Scientist: How does a binder cover a surface that mixes greasy side chains, exposed backbone and charges of both signs? That is the problem at this site on a DUF4160 domain-containing protein from Verrucomicrobiota.

The target sequence is: MPVLSKFYGIVIRMVFTRAFAAHFHAIYGQCELMVGIAPLRVIQGDAPLRVQDMVLEWAAAHQRELLDDWIRCGSALPPLPIAPLQ

The starting minibinder, 93 residues long, is: SAEELEAALEALKESVKAKLGGGEGFKELEKELFDFFKAVAKEEKEDKEAAKKALAGLYRLILDNFEDKMLEFLQVVETMLPQVEAEIAAEEQ

Modelled complex:
């Protein structure tokens, strides 16, 4: 799975599945979140609340880029990297 | 087949451009979208990459040309796909 971004010990990765919800994965140590892109929400998984807050803040700032990358993955194109959370 | 699905996608793209570009909404596209998603789901059983490509092609059209409608579109898809799956399951009985 390609890595889209890294910040504060969080790794953002993307997988295109046939599932209708556009989503990405946020990995923090042994924790993993599956996060919907539209609407932005944690679909599955758990992590410290501070990690969840940072992931959702970052995703809100980059929602269009996340959708574009998800569509790129569906078209067998490499996703483009996204700027980390500042 | 992959070729039939690609042709279905191109026809759908023209209808989407005409209707959304002409001021109509997704209600006027419901049957065409339903038929397309059904074709995608059936093709996935034979050629997963062709199905993914066709689906991504539709999403690309909406994001690139009708970005302000993208969230509404995804909501329509979320509602419609269970109905598509149910119809396919019923046909297999």
């Amino acid at each position: 799975m390609p890595v889209l971004s890294k910040f504060y010990g969080i790794v953002i990765r993307m997988v295109f599945t046939r599932a209708f919800a556009a989503h990405f994965h946020a990995i923090y140590g042994q924790c993993e979140l599956m996060v919907g892109i539209a609407p932005l929400r944690v679909i599955q998984g758990d992590a410290p609340l501070r990690v969840q807050d940072m992931v959702l803040e970052w995703a809100a700032a980059h929602q269009r880029e996340l959708l574009d990358d998800w569509i790129r993955c569906g078209s067998a194109l490499p996703p483009l990297p996204i700027a980390p959370l500042q | 087949s992959a070729e039939e699905l690609e042709a279905a996608l191109e026809a759908l793209k023209e209808s989407v451009k005409a209707k959304l570009g002409g001021g109509e909404g997704f209600k006027e596209l419901e049957k065409e979208l339903f038929d397309f998603f059904k074709a995608v789901a059936k093709e996935e059983k034979e050629d997963k990459e062709a199905a993914k490509k066709a689906l991504a092609g539709l999403y690309r059209l909406i994001l690139d040309n009708f970005e302000d409608k993208m969230l509404e579109f995804l909501q329509v898809v979320e509602t419609m796909l269970p109905q598509v799956e149910a119809e396919i399951a019923a046909e297999e009985q």

Colleague: We can compare variants one by one with the parent sequence, meaning the best design so far. Every structure and binding outcome here comes from computation, and none is measured.

Scientist: Does the variant with E44M and Y59V bind more strongly or more poorly than the start?

Colleague: Far more poorly, by prediction, so the start remains the parent. There, the binder's Glu44 in helix 2 forms a salt bridge with target Arg18, while its Tyr59 in helix 3 lies against target Trp70 and Ile71. The variant has no reliable bound arrangement. Losing either the charge or the ring could be responsible.

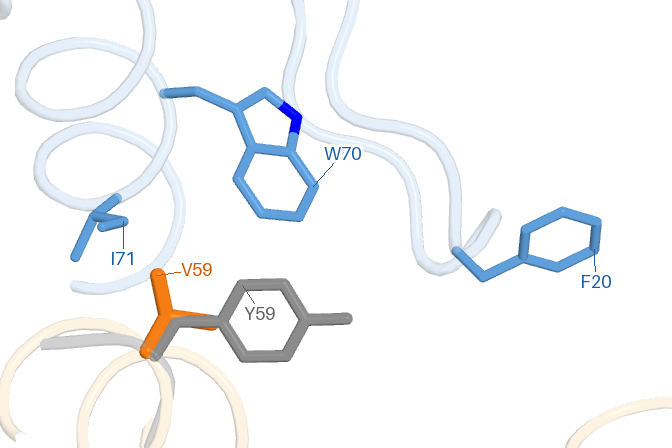
Y59V laid onto the parent's pose near target Phe20, Trp70 and Ile71, with the old side chain gray, the new one orange and target residues blue. Dashes in these pictures mark polar contacts in a single prediction; the text goes by what most predictions agree on, which may be fewer bonds.

Scientist: How does L74N fare?

Colleague: Far better in the predictions, and it becomes the parent sequence. The binder's Leu74, in helix 4, only grazes target Ala38 and Leu67. Asparagine settles against target Ala21 and Ala38 and hydrogen-bonds to the backbone of Ala22. The binder's Tyr59 now bonds to that backbone too, while its Ala41 and Ala56 reach target Arg18 and Phe16, respectively. A compact polar group probably satisfies loop backbone that leucine cannot.

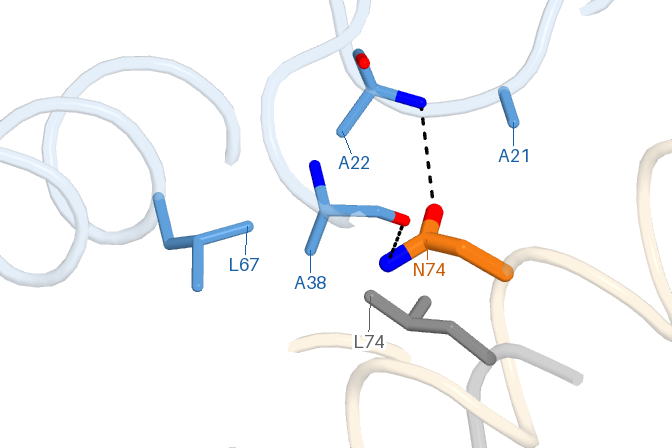
L74N beside target Ala21, Ala22, Ala38 and Leu67.

Scientist: What do L63R and E67Y together do to recognition?

Colleague: Predicted recognition suffers, so neither is kept. The binder's Leu63, in helix 3, nestles among target Arg64, Leu67, Asp68 and Ile71. Arginine there pairs with Asp68 but brings positive charge close to Arg64, and the binder's Arg60 loses its own bridge to Asp68. At binder loop position 67, tyrosine still touches target Arg64 but lacks glutamate's salt bridge. Either edit may upset this network of charges.

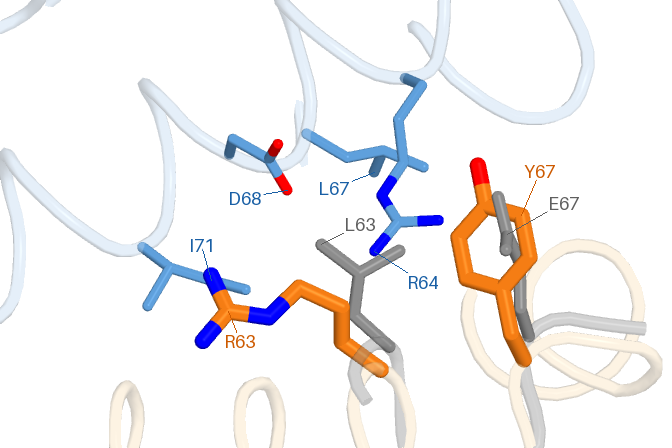
L63R and E67Y with target Arg64, Leu67, Asp68 and Ile71.

Scientist: Is E44I likely to gain or lose affinity?

Colleague: It is expected to lose a great deal. The binder's Glu44 both rests against target Arg18 and pairs with its charge, whereas isoleucine finds no lasting contact. Binder Ala41 and Leu55 also let go of Arg18, and binder Ala56 leaves target Phe16. The salt bridge may hold this target loop where its neighbours can reach it.

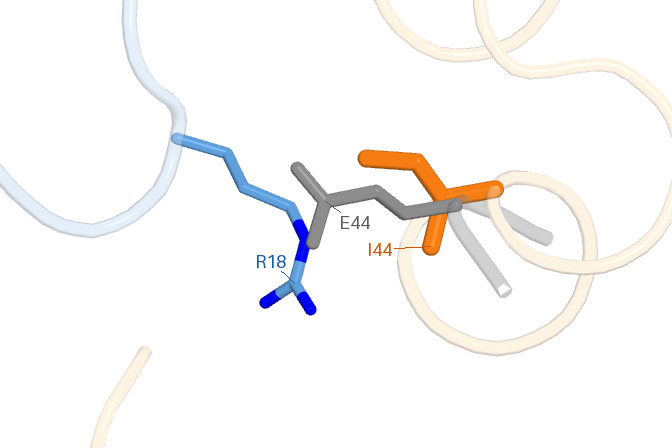
E44I beside target Arg18.

Scientist: Does N74R favour binding or disfavour it?

Colleague: It strongly disfavours predicted binding. The binder's Asn74 fits against target Ala21 and Ala38 and bonds to the Ala22 backbone, but with arginine no dependable complex emerges. Arginine can also donate hydrogen bonds, so its length or charge is the likelier problem.

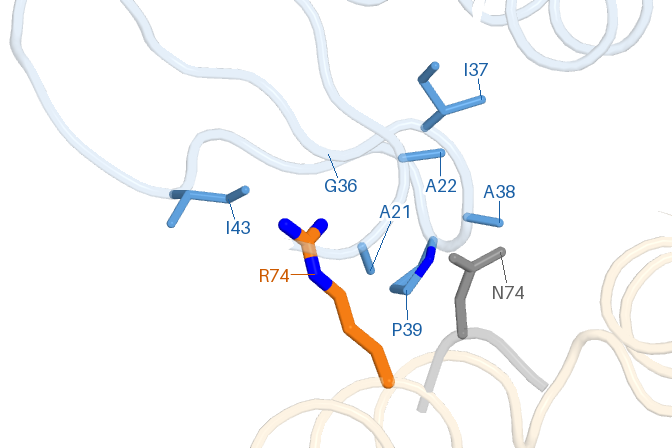
N74R among target Ala21, Ala22, Ala38, Pro39 and Ile43.

Scientist: Is binding tighter or weaker with A56E?

Colleague: Much weaker, as modelled. The binder's Ala56, in helix 3, sits against target Phe16 and Gly74. The variant cannot be placed with confidence, so I can only infer that this close approach leaves little room for a larger, charged group.

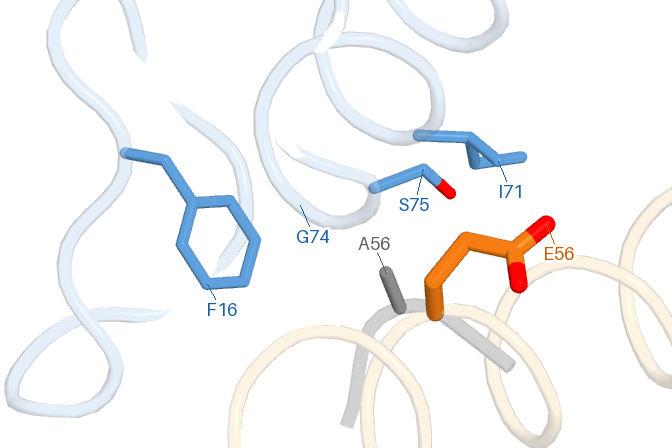
A56E near target Phe16, Ile71, Gly74 and Ser75.

Scientist: How does E67A compare with the parent sequence?

Colleague: It is predicted to fare worse. The binder's Glu67 lies along target Arg64 and forms a salt bridge, while alanine makes no consistent contact. This edit stands alone, so it suggests that the loop glutamate contributes in its own right.

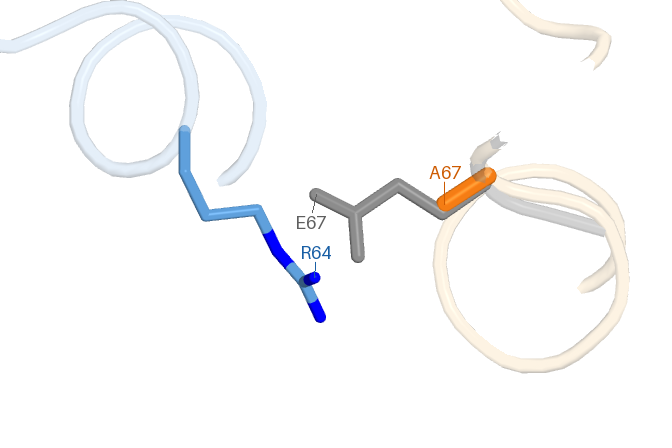
E67A beside target Arg64.

Scientist: How does E78W affect recognition?

Colleague: Computed recognition suffers badly. The binder's Glu78, in helix 4, touches target Ala21 and pairs with Arg41. Tryptophan keeps the Ala21 contact and reaches target Ile43, but gives up the salt bridge. The added nonpolar surface apparently cannot replace that pairing.

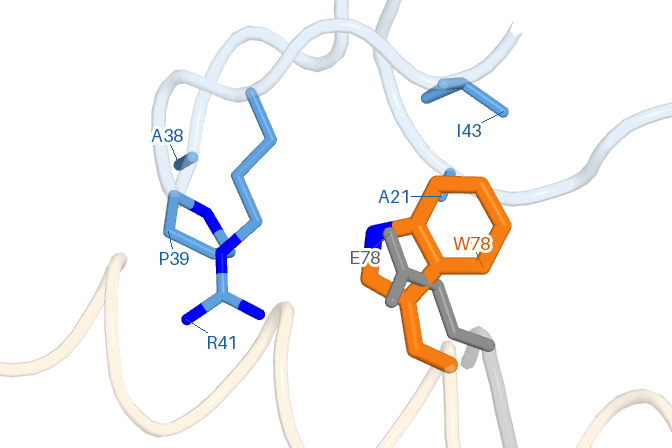
E78W with target Ala21, Arg41 and Ile43.

Scientist: Would A41Y with E44R raise or lower affinity?

Colleague: Predicted affinity falls sharply. In the parent, binder Ala41 and Glu44 both meet target Arg18 from helix 2. The new tyrosine merely brushes target Phe20, and the new arginine has no stable partner. Binder Leu55, Ala56 and Tyr59 lose contacts too. Repulsion from Arg18 is plausible, though tyrosine's bulk may contribute.

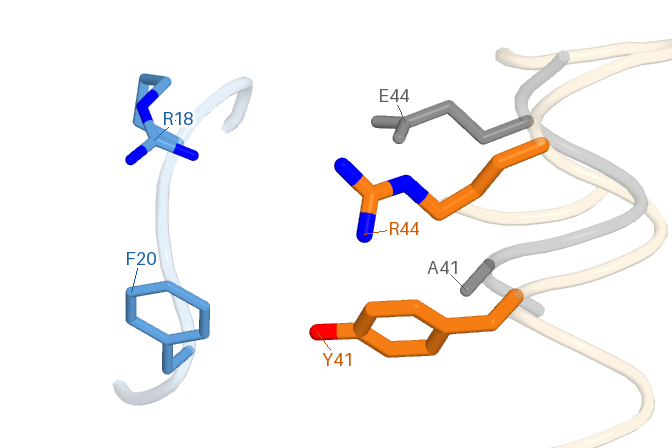
A41Y and E44R near target Arg18 and Phe20.

Scientist: Does A56G help or hinder binding?

Colleague: It greatly hinders modelled binding. Glycine removes the methyl group with which binder Ala56 can meet target Phe16 and Gly74, and no convincing bound structure results. Glycine also tends to loosen helices. Taken with A56E, this suggests the position needs a side chain, but a small one.

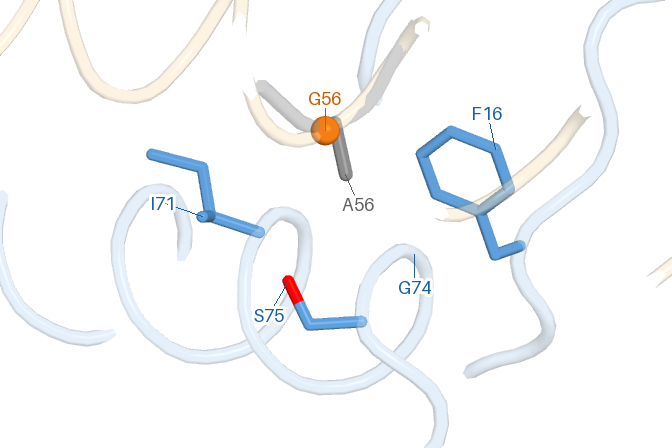
A56G near target Phe16, Ile71, Gly74 and Ser75.

Scientist: With L55A and R60E, does the binder hold on more strongly or more poorly?

Colleague: Far more poorly, the prediction says. Both sit in binder helix 3. Leu55 touches target Phe16 and Arg18, while alanine reaches only Phe16. Glutamate at binder position 60 still meets target Ile71, but loses arginine's salt bridge to target Asp68. The two effects cannot be separated here.

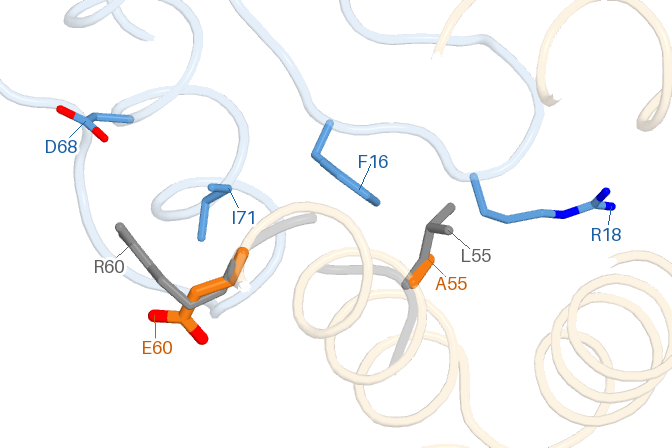
L55A and R60E with target Phe16, Arg18, Asp68 and Ile71.

Scientist: How does the variant with N74T and E85D fare?

Colleague: It is predicted to fare better, and both edits enter the parent sequence. At binder position 74, threonine trades asparagine's hydrogen bond to the target's Ala22 backbone for one to the Ala38 backbone. Further along helix 4, binder Asp85 keeps glutamate's salt bridge to target Arg18, and in helix 2 binder Val40 gains contact with that arginine. Both replacements preserve the kind of interaction, and neither can be credited alone.

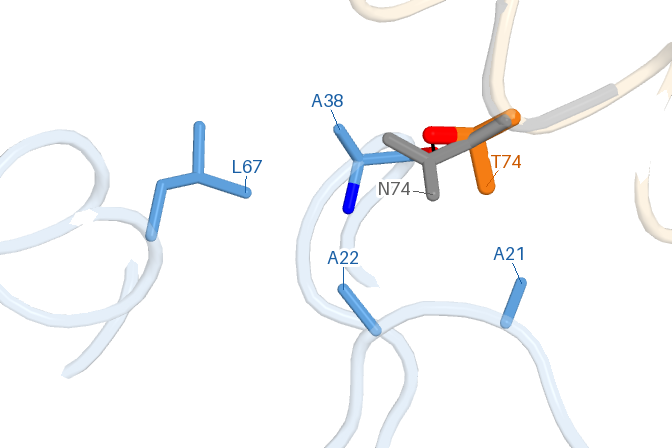
N74T beside target Ala21, Ala22, Ala38 and Leu67.

Scientist: What happens to recognition with L55E and L63W?

Colleague: It deteriorates greatly in the prediction, and the binder has no trustworthy placement. In the parent, binder Leu55 covers target Phe16 and Arg18, and binder Leu63 fits against the target helix around Leu67 and Ile71. Charge beside the phenyl ring or excess bulk against the helix could each be costly.

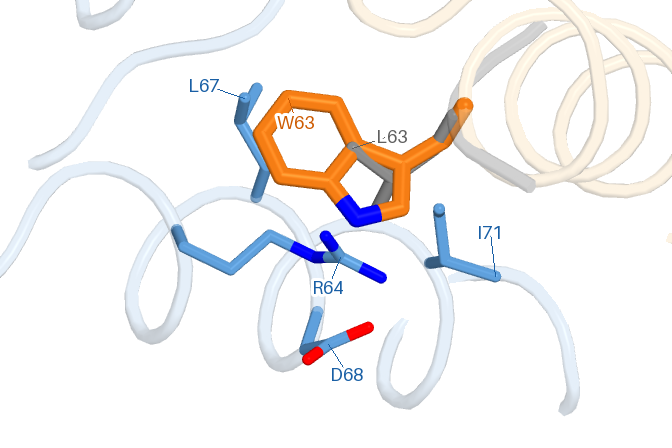
L63W laid onto the parent's pose near target Arg64, Leu67, Asp68 and Ile71.

Scientist: Should we expect L71A to gain or lose affinity?

Colleague: A gain is predicted, and the edit is carried forward. The binder's Leu71, in helix 4, presses on target Ala38 and Pro39. Alanine hardly reaches them, but binder Met70 now meets Ala38. Trimming the side chain may let the helix seat more comfortably, although the contacts alone do not establish why.

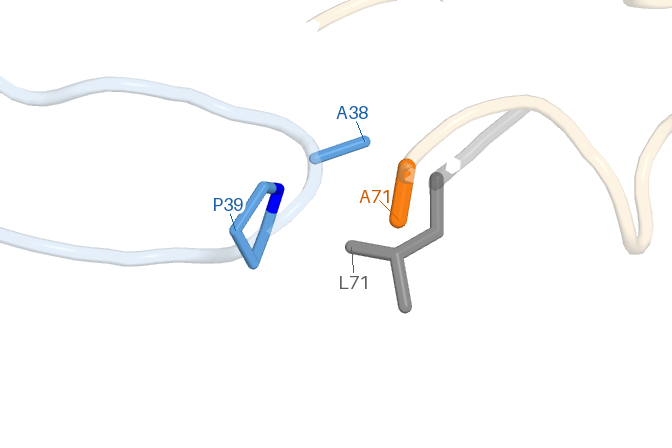
L71A beside target Ala38 and Pro39.

Scientist: Is R60N favourable or unfavourable for binding?

Colleague: Very unfavourable, as computed, with no well-defined complex. The binder's Arg60 leans on target Ile71 and pairs with Asp68, despite the like charge of target Arg64 nearby. Asparagine probably lacks the reach and charge for that role, which also fits the variant containing R60E.

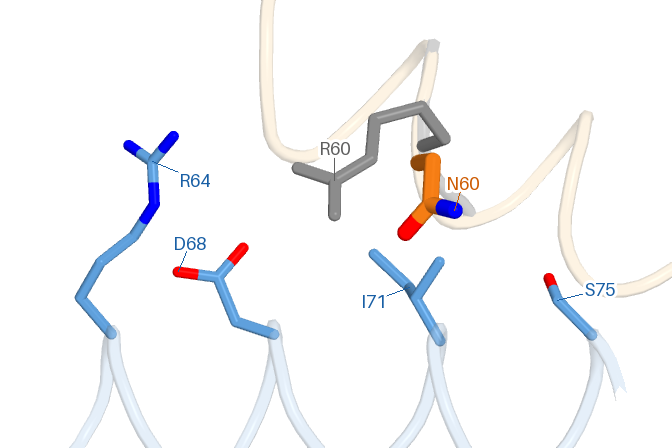
R60N laid onto the parent's pose near target Arg64, Asp68, Ile71 and Ser75.

Scientist: Do K52V and T74F together strengthen or weaken binding?

Colleague: They weaken predicted binding severely. At binder position 52 in helix 3, valine keeps lysine's contacts with target Phe16 and Gly74. Binder Phe74 reaches target Ala21, Ala22, Leu67 and Trp70, but forfeits threonine's hydrogen bond. Binder Val40 and Ala41 leave target Arg18, and binder Lys53 loses its backbone hydrogen bond with target Gly74. The ring may wedge the surfaces apart, though K52V could share responsibility.

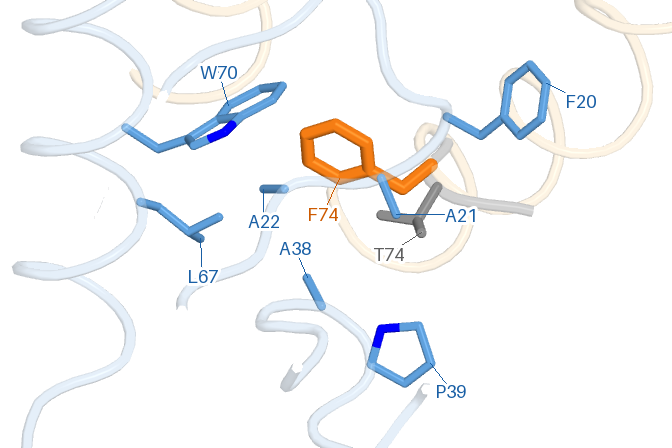
T74F among target Ala21, Ala22, Ala38, Leu67 and Trp70.

Scientist: How does D64N fare against the parent sequence?

Colleague: Worse, by prediction, so the parent stays. The binder's Asp64, in helix 3, forms a salt bridge with the target's Arg64, which asparagine scarcely touches. The two side chains are similar in size, so the lost charge is the likely cause.

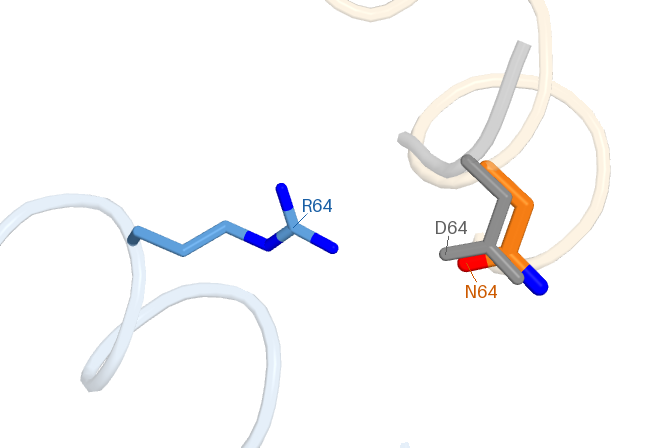
D64N beside target Arg64.

Scientist: Which design ranks best overall?

Colleague: The one carrying L71A, L74T and E85D relative to the start. It ranks far above the starting design, and its interface is predicted with confidence.

Its sequence is: SAEELEAALEALKESVKAKLGGGEGFKELEKELFDFFKAVAKEEKEDKEAAKKALAGLYRLILDNFEDKMAEFTQVVETMLPQVDAEIAAEEQ

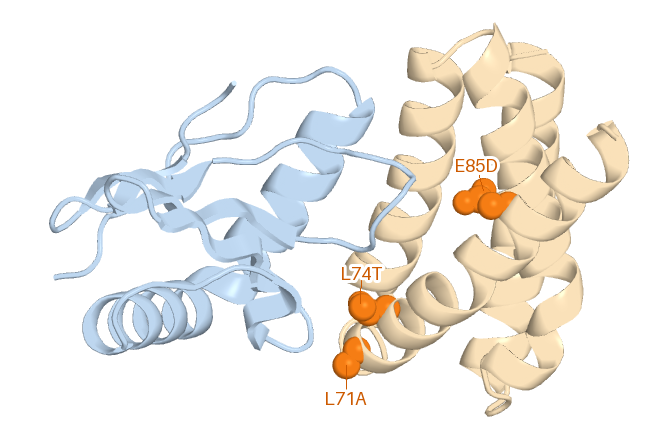
The whole final complex, with the target pale blue, the binder pale orange and side chains that differ from the start as orange spheres.

Scientist: What, then, does this target want from a binder?

Colleague: The predictions favour a close-fitting nonpolar centre surrounded by matched charges. On binder helix 3, Leu55 and a small Ala56 cover target Phe16, while Tyr59 and Leu63 meet the target helix bearing Leu67, Trp70 and Ile71. The evidence for those leucines and the tyrosine comes from contacts and paired edits, so it is less direct.

Around that centre, they favour binder acids facing target arginines: Glu44 and Asp85 for Arg18, Glu78 for Arg41, and Asp64 and Glu67 for Arg64. The binder's Arg60 answers target Asp68. On binder helix 4, position 74 does best with a compact polar side chain that bonds to target backbone, and position 71 does better with alanine than leucine. The predictions argue against neutralising or reversing the paired charges, placing glycine or glutamate at binder position 56, and putting a bulky side chain at binder position 74.